Q: Which surface of the target, a DUF2993 domain-containing protein from Streptomyces, does this 76-residue minibinder cover?

Target: MPRLSTTPVSPAPSHRTAEPSPRTESPQGTARTCDISDLKAPDDHEAGRFSAEAWNMKGSRLELHDLVFGGVVTVDTAAGPKRALKFTAAAVTIRDLKMAVPVGPQIQHIDGAPGSTSTIRGDDITMYVESLTGTLSSIENLPAPPVLRLRLTPDTIPEWLYDAVGKLDLKLQLGLDDADIDQAGQTGGKLAIPGIHGYGTPR

Starting binder: RRRYRFPNARSASYRLGPRPSGRLGAVLTVTEDPDEPPEIIPIDPFDIEFEVDSDDVEVDLDNLYDPDLWARIEAQ

Computed backbone of the complex, before any changes:
Amino acid sequence: MPRLSTTPVSPAPSHRTAEPSPRTESPQGTARTCDISDLKAPDDHEAGRFSAEAWNMKGSRLELHDLVFGGVVTVDTAAGPKRALKFTAAAVTIRDLKMAVPVGPQIQHIDGAPGSTSTIRGDDITMYVESLTGTLSSIENLPAPPVLRLRLTPDTIPEWLYDAVGKLDLKLQLGLDDADIDQAGQTGGKLAIPGIHGYGTPR
Amino acid sequence: RRRYRFPNARSASYRLGPRPSGRLGAVLTVTEDPDEPPEIIPIDPFDIEFEVDSDDVEVDLDNLYDPDLWARIEAQ
């Protein structure tokens, strides 16, 4: 429980219906966030060594099943150590997948067929995220008004996500519209892409 | 740019890696008949775009970029 003392008048909060709206029912704006840039990020020795640059995945709809937040970690990359958000999931689905993978002077594009749903399934899906944005459209499998745009980075996360760190029995079901993810890397799972369309462009 | 389509594929997989020249290459492995060996198709991603019409196309994100890719396919 974050303590934030309101000092002059301090009624007991546990039995007052104070003025504040329930925080989970505040769909009108940006969720309150924490600056975690100074949070210690232990080395994740299971990550291995990732490429120097993150790759990007976009989708019109992202679903994350049994998502567990593992905190901020340090991963080894070809460009040196980087901070990343660690997540595990039982499954991930991405509608209208578009991947962009920088490889030297080139970008490899890997797209799913329009209207298709790509899936990540398998054991021990672990994602190391540098940036995730998306409009919250469902939580715990219930629809949410599409008014809250989430933005997660290793330096700034929503307060409710900070409170979930290390709670391995807290598994989240999240749906996000217009998702945009930069990943430092991922271990585990296989990504299935119906109707894959692949091509390269110069950078 | 040439466009390859695989409308009868049962399954496929896709990997990237440097050619011996250092230029980016890719390998698409396509199975149309499960009783036959998979077809291994080298791709120059700047010259060739491809499309596989199958629900069973896998990309292994651990190993999407494989620095030893061409050595592995030469050993087959």

A: It lies along target residues 186 to 200, pairing with their backbone, and reaches neighbouring strands around target W55, V103 and Q108. Every structure here, and every gain, loss or tie in binding, is computed rather than measured.

Q: Would you expect the replacement Y14H to help this binder engage the target?

A: No, it should hinder engagement. Binder Y14 reaches from a strand to hydrogen-bond with target Q108 and rest against target Q108 and I110. The mutant cannot be placed reliably, perhaps because the shorter histidine cannot do both jobs.

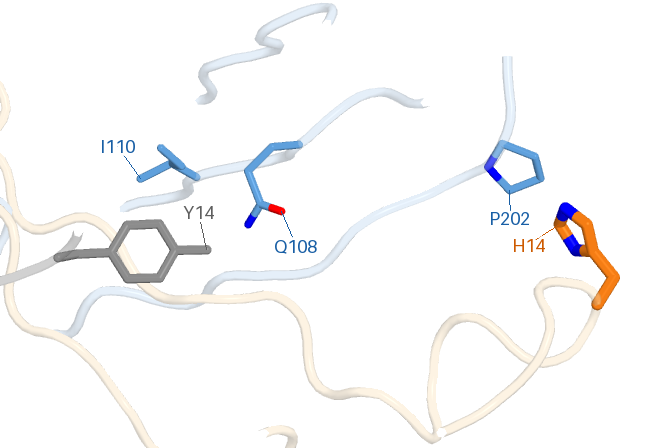
Y14H is overlaid on the earlier pose, with the old side chain gray, the new one orange, and target Q108, I110 and P202 blue. These views use one predicted model apiece and draw its polar contacts as dashes; some don't hold up in repeat predictions, and the text doesn't count them.

Q: True or false: L24E would boost the binder's affinity for the target.

A: True, predicted affinity goes up, making this the running best. Either side chain at this strand position touches target V103, so that contact does not explain it. The benefit may be indirect: although some contacts lapse, binder D44 gains a hydrogen bond to target Q106, and binder P45 settles against target Q106 and Q108.

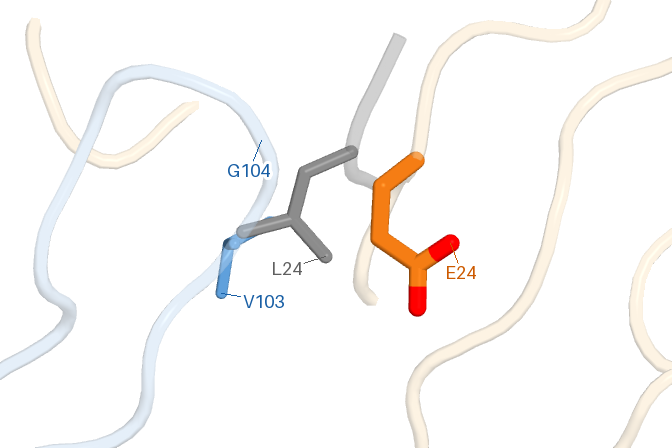
L24E is shown near target V103 and G104, with the old binder laid onto the new pose.

Q: Is L61E an upgrade over the running best for binding?

A: No, it's a predicted downgrade. In a binder loop, L61 nestles against target I120, Q186 and L191 and shares a backbone hydrogen bond with target G189. Glutamate keeps only target L191, and its charge probably suits this largely nonpolar spot poorly.

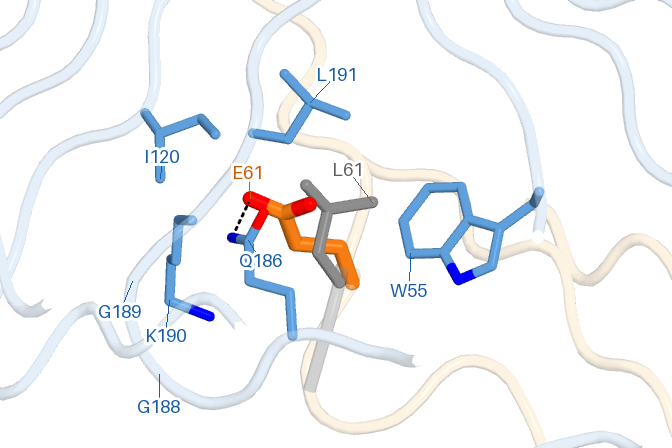
L61E is shown among target W55, I120, Q186 and L191.

Q: For the I43V+E58R mutant, which way does binding move, if at all?

A: Downward: modelled binding deteriorates sharply. Binder strand residue E58 lies against target K190 and A192, whereas arginine only grazes target K190 and L191. Binder loop position 43 loses its faint touch on target Q108. A positive charge beside lysine is a plausible cost, but neither replacement is tested alone.

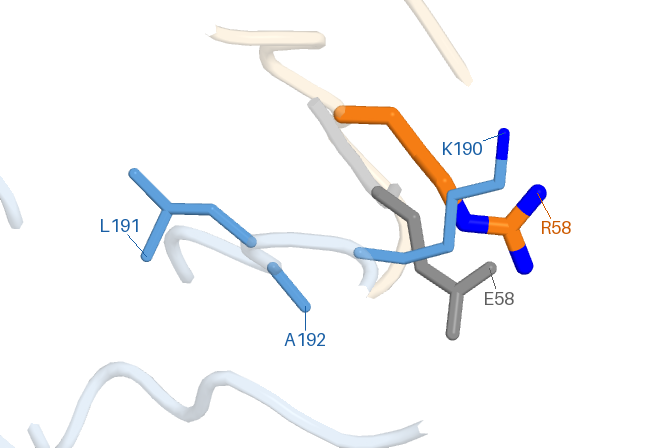
E58R is shown beside target K190, L191 and A192.

Q: Would you expect D44Q+F50H to help the binder engage?

A: No, it should hinder engagement severely, and no dependable bound arrangement emerges. In the running best, binder loop residue D44 hydrogen-bonds to target Q106, while binder strand residue F50 covers target I196 and G198, pairing with the latter's backbone. A polar ring may fit there badly, though either replacement could be responsible.

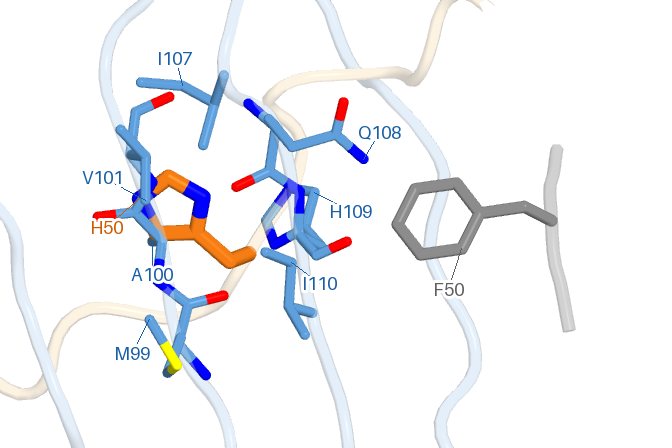
F50H is overlaid on the earlier pose near target M99, V101, Q108 and I110.

Q: True or false: R1K+G25S would raise affinity.

A: False; predicted affinity stays about level, and the pair is not kept. The binder's terminal R1 only brushes target Y199 and G200, and lysine finds no lasting partner. Binder strand position 25 skims target V103 either way. Both positions seem peripheral to the interface.

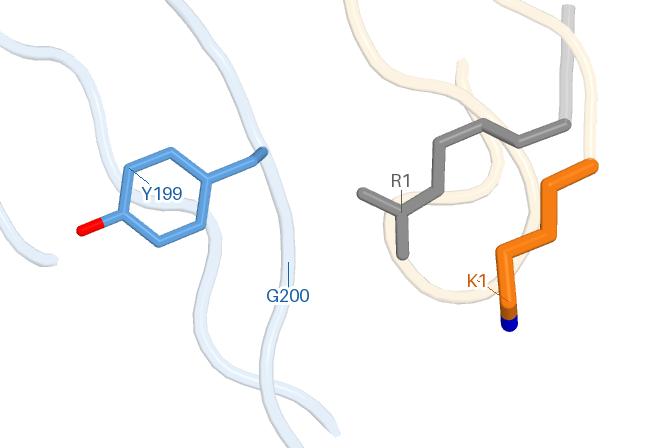
R1K is shown near target Y199 and G200.

Q: Is V57F an upgrade over the running best?

A: No, it's a computed downgrade. Binder loop residue V57 makes a backbone hydrogen bond with target I193. Phenylalanine reaches target I196 but gives up that bond, and binder Y14 loses its hydrogen bond to target Q108. The added bulk may pull the backbones out of alignment.

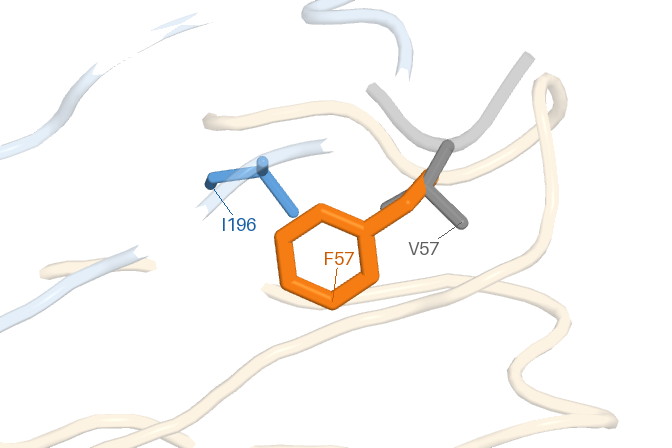
V57F is shown next to target I196.

Q: For V57A+L61I, what is the direction of any change in binding?

A: Upward: predicted binding improves, and both replacements join L24E in the running best. Alanine preserves the backbone bond to target I193, which needs no large side chain. Isoleucine stays against target L191 but drops leucine's other contacts, so the contacts leave this gain unexplained.

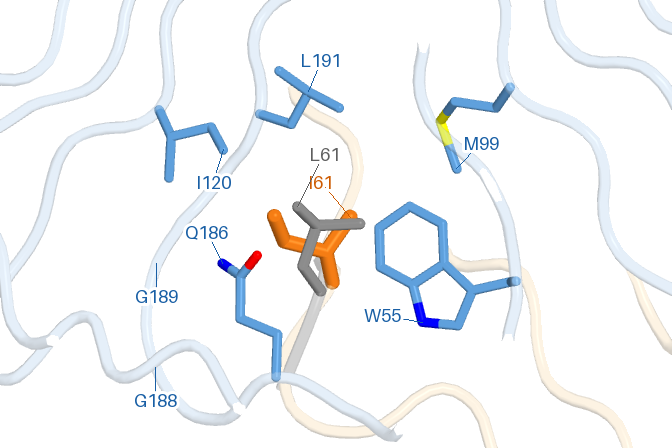
L61I is shown among target W55, M99, I120 and L191.

Q: Would you expect A26F+P45Q+Y65I to aid engagement?

A: No, it should hinder it greatly. Binder strand position 26 goes from grazing target V103 to pressing on target W55, V103, Q108 and I110. Binder loop position 65 keeps its neighbours and adds a backbone bond to target R49. However, replacing the binder's loop proline loses the backbone bond to target G200 and most contact with target Q106 and Q108. That loss, or crowding by phenylalanine, may outweigh the additions.

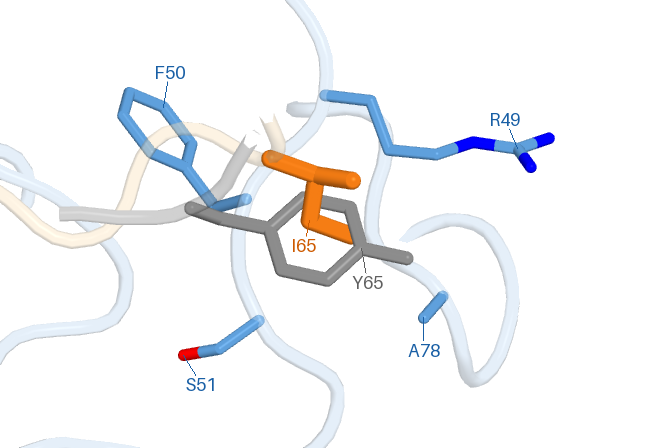
Y65I is shown with target R49, F50, S51 and A78.

Q: True or false: F46G+V52F+D62Q would boost affinity.

A: True, computed affinity rises, and all three enter the running best. In its binder loop, Q62 keeps aspartate's contacts with target T187 and G188, adding contact with target Q186 and a hydrogen bond to the backbone of target G189. Binder strand residue F52 holds target I196 by backbone and side chain, as valine does. Binder loop position 46 largely lets go of target Q106 and P202. Glutamine's reach may help, but the credit cannot be divided.

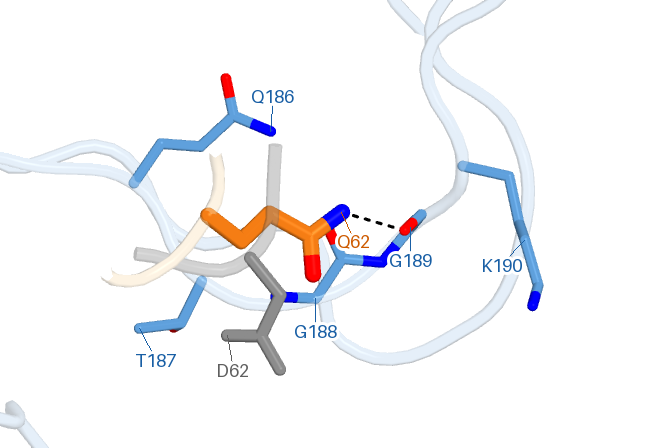
D62Q is shown along target Q186 through K190.

Q: Is A26I+F52L an upgrade for binding?

A: No, it's a large predicted downgrade. Leucine retains both interactions with target I196, and isoleucine adds packing against target V103 and Q108. Yet binder Y14 loses its hydrogen bond to target Q108, and binder P45 leaves target V103 and Q108. Bulk at binder position 26 may displace these neighbours, though F52L could also contribute.

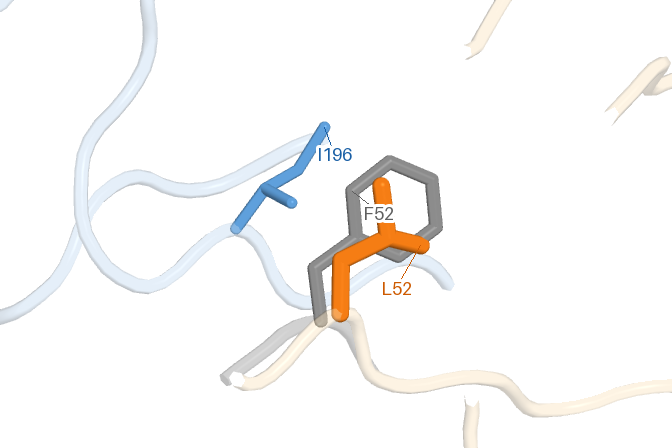
F52L is shown beside target I196.

Q: For A26G+E51H+Y65N, which way does binding go, if it changes?

A: Downward, and steeply, in the prediction. Binder Y65 spans target F50, S51 and A78, while the smaller asparagine reaches only target F50. Glycine loses alanine's light touch on target V103, and binder strand position 51 stays against target H197. The backbone bond from binder A57 to target I193 also disappears, so the cause may be spread out.

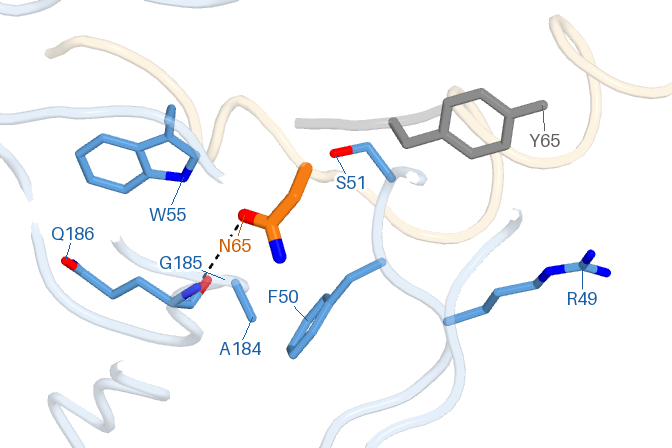
Y65N is shown near target R49, F50, S51 and W55.

Q: Would you expect P45T+F52E to help the binder engage the target?

A: No, it should hinder engagement badly, leaving no trustworthy model of the complex. Binder P45 ordinarily sits against target V103, Q106 and Q108, and binder F52 against target I196. Losing proline's rigidity and putting a charge beside isoleucine are both plausible causes.

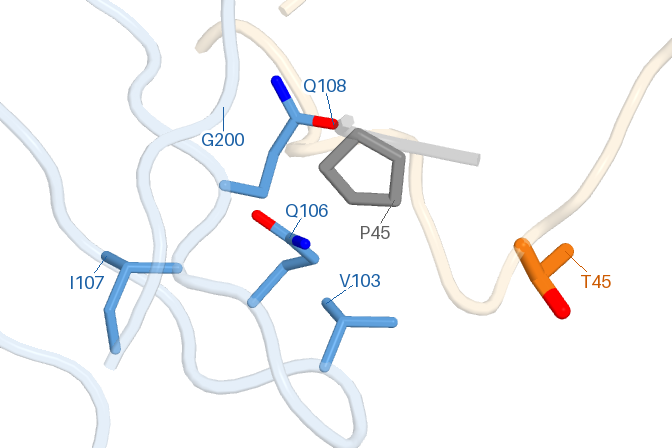
P45T is overlaid on the earlier pose near target V103, Q106, Q108 and G200.

Q: True or false: F50A+Q62R would increase affinity.

A: False; expected affinity falls a long way. Binder F50 contacts target Q108, I196 and G198, whereas alanine scarcely reaches target G198 and loses the backbone bond there. Arginine forfeits glutamine's hydrogen bonds and brings a positive charge close to target K190. Lost packing and repulsion may both matter.

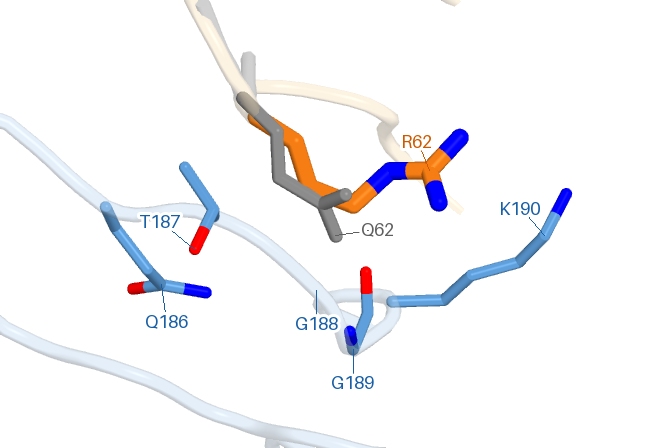
Q62R is shown along target Q186 through K190.

Q: Is G25P+I43N an upgrade over the running best?

A: No, it's a major predicted downgrade, with no reliable placement on the target. Binder G25 has no stable target contact and binder I43 only brushes target Q108, so contacts explain little. Proline lacks a backbone hydrogen-bond donor and might disrupt the binder's own strand, although its effect is not isolated.

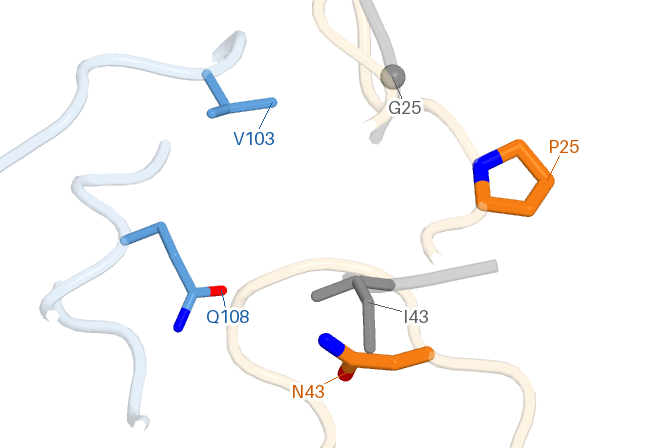
G25P+I43N is shown near target V103 and Q108.

Q: For the V59T+I61F mutant, what is the direction of any change?

A: Downward: modelled binding deteriorates greatly, and the binder's position becomes uncertain. In the running best, binder strand residue V59 pairs with the backbone of target L191 and touches target I193, while binder I61 now fits against target W55, M99 and L191. This greasy patch may tolerate threonine's hydroxyl or phenylalanine's bulk poorly.

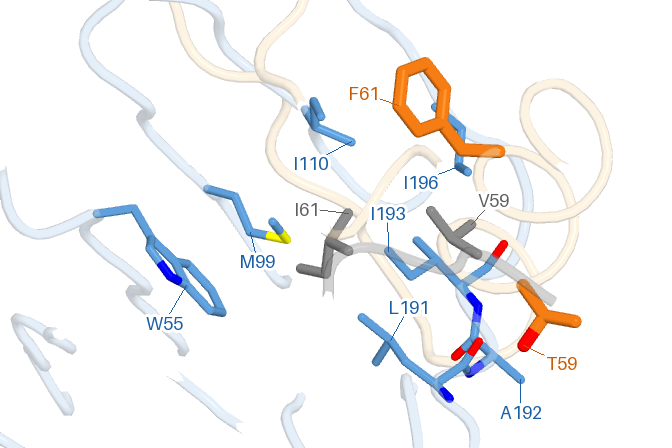
V59T+I61F is overlaid on the earlier pose among target W55, M99, L191 and I193.

Q: Would you expect L16P+V59F+L64G to help engagement?

A: No, it should hinder it severely. Phenylalanine keeps valine's contacts and adds target I110 and I196, but binder loop position 64 loses target W55, and binder strand position 16 shifts from target V103 to V101. Backbone bonds to target I193 and G195 vanish too. Crowding, lost packing or a proline-distorted strand could each be involved.

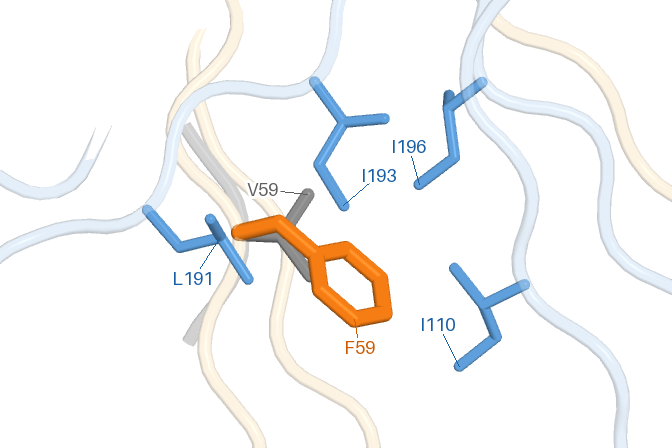
V59F is shown among target I110, L191, I193 and I196.

Q: Which design comes out best overall?

A: The one carrying L24E+F46G+V52F+V57A+L61I+D62Q. It is predicted to bind far better than the start, with a confidently modelled interface.

Final binder: RRRYRFPNARSASYRLGPRPSGREGAVLTVTEDPDEPPEIIPIDPGDIEFEFDSDDAEVDIQNLYDPDLWARIEAQ

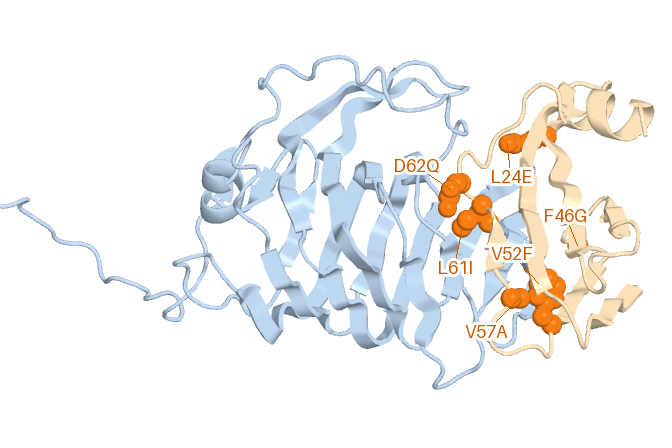
The final complex shows the target in pale blue and the binder in pale orange, with side chains that differ from the start as orange spheres.

Q: What does this target want from a binder?

A: The predictions favor continuous backbone pairing, from binder positions 45, 50, 52, 54, 57 and 59 to target G200, G198, I196, G195, I193 and L191 respectively. Alongside it they favor well-fitted nonpolar side chains: binder F50 and F52 over target I196, binder V59 against target I193, and binder I61 and L64 by target W55. At the edges, they favor binder Y14 and P45 by target Q108, binder E58 beside target K190, binder Q62 bonding to the target's 188–189 backbone, and binder Y65 on target F50.

They disfavor histidine at binder position 14, a large ring at 57 and a negative charge at 61. More tentatively, since these replacements come in groups, they warn against positive charge near target K190, small or polar residues at binder positions 50 and 52, bulk at 26, and proline within binder strands. Extra side-chain contact is a poor predicted trade when backbone pairing breaks to make room for it.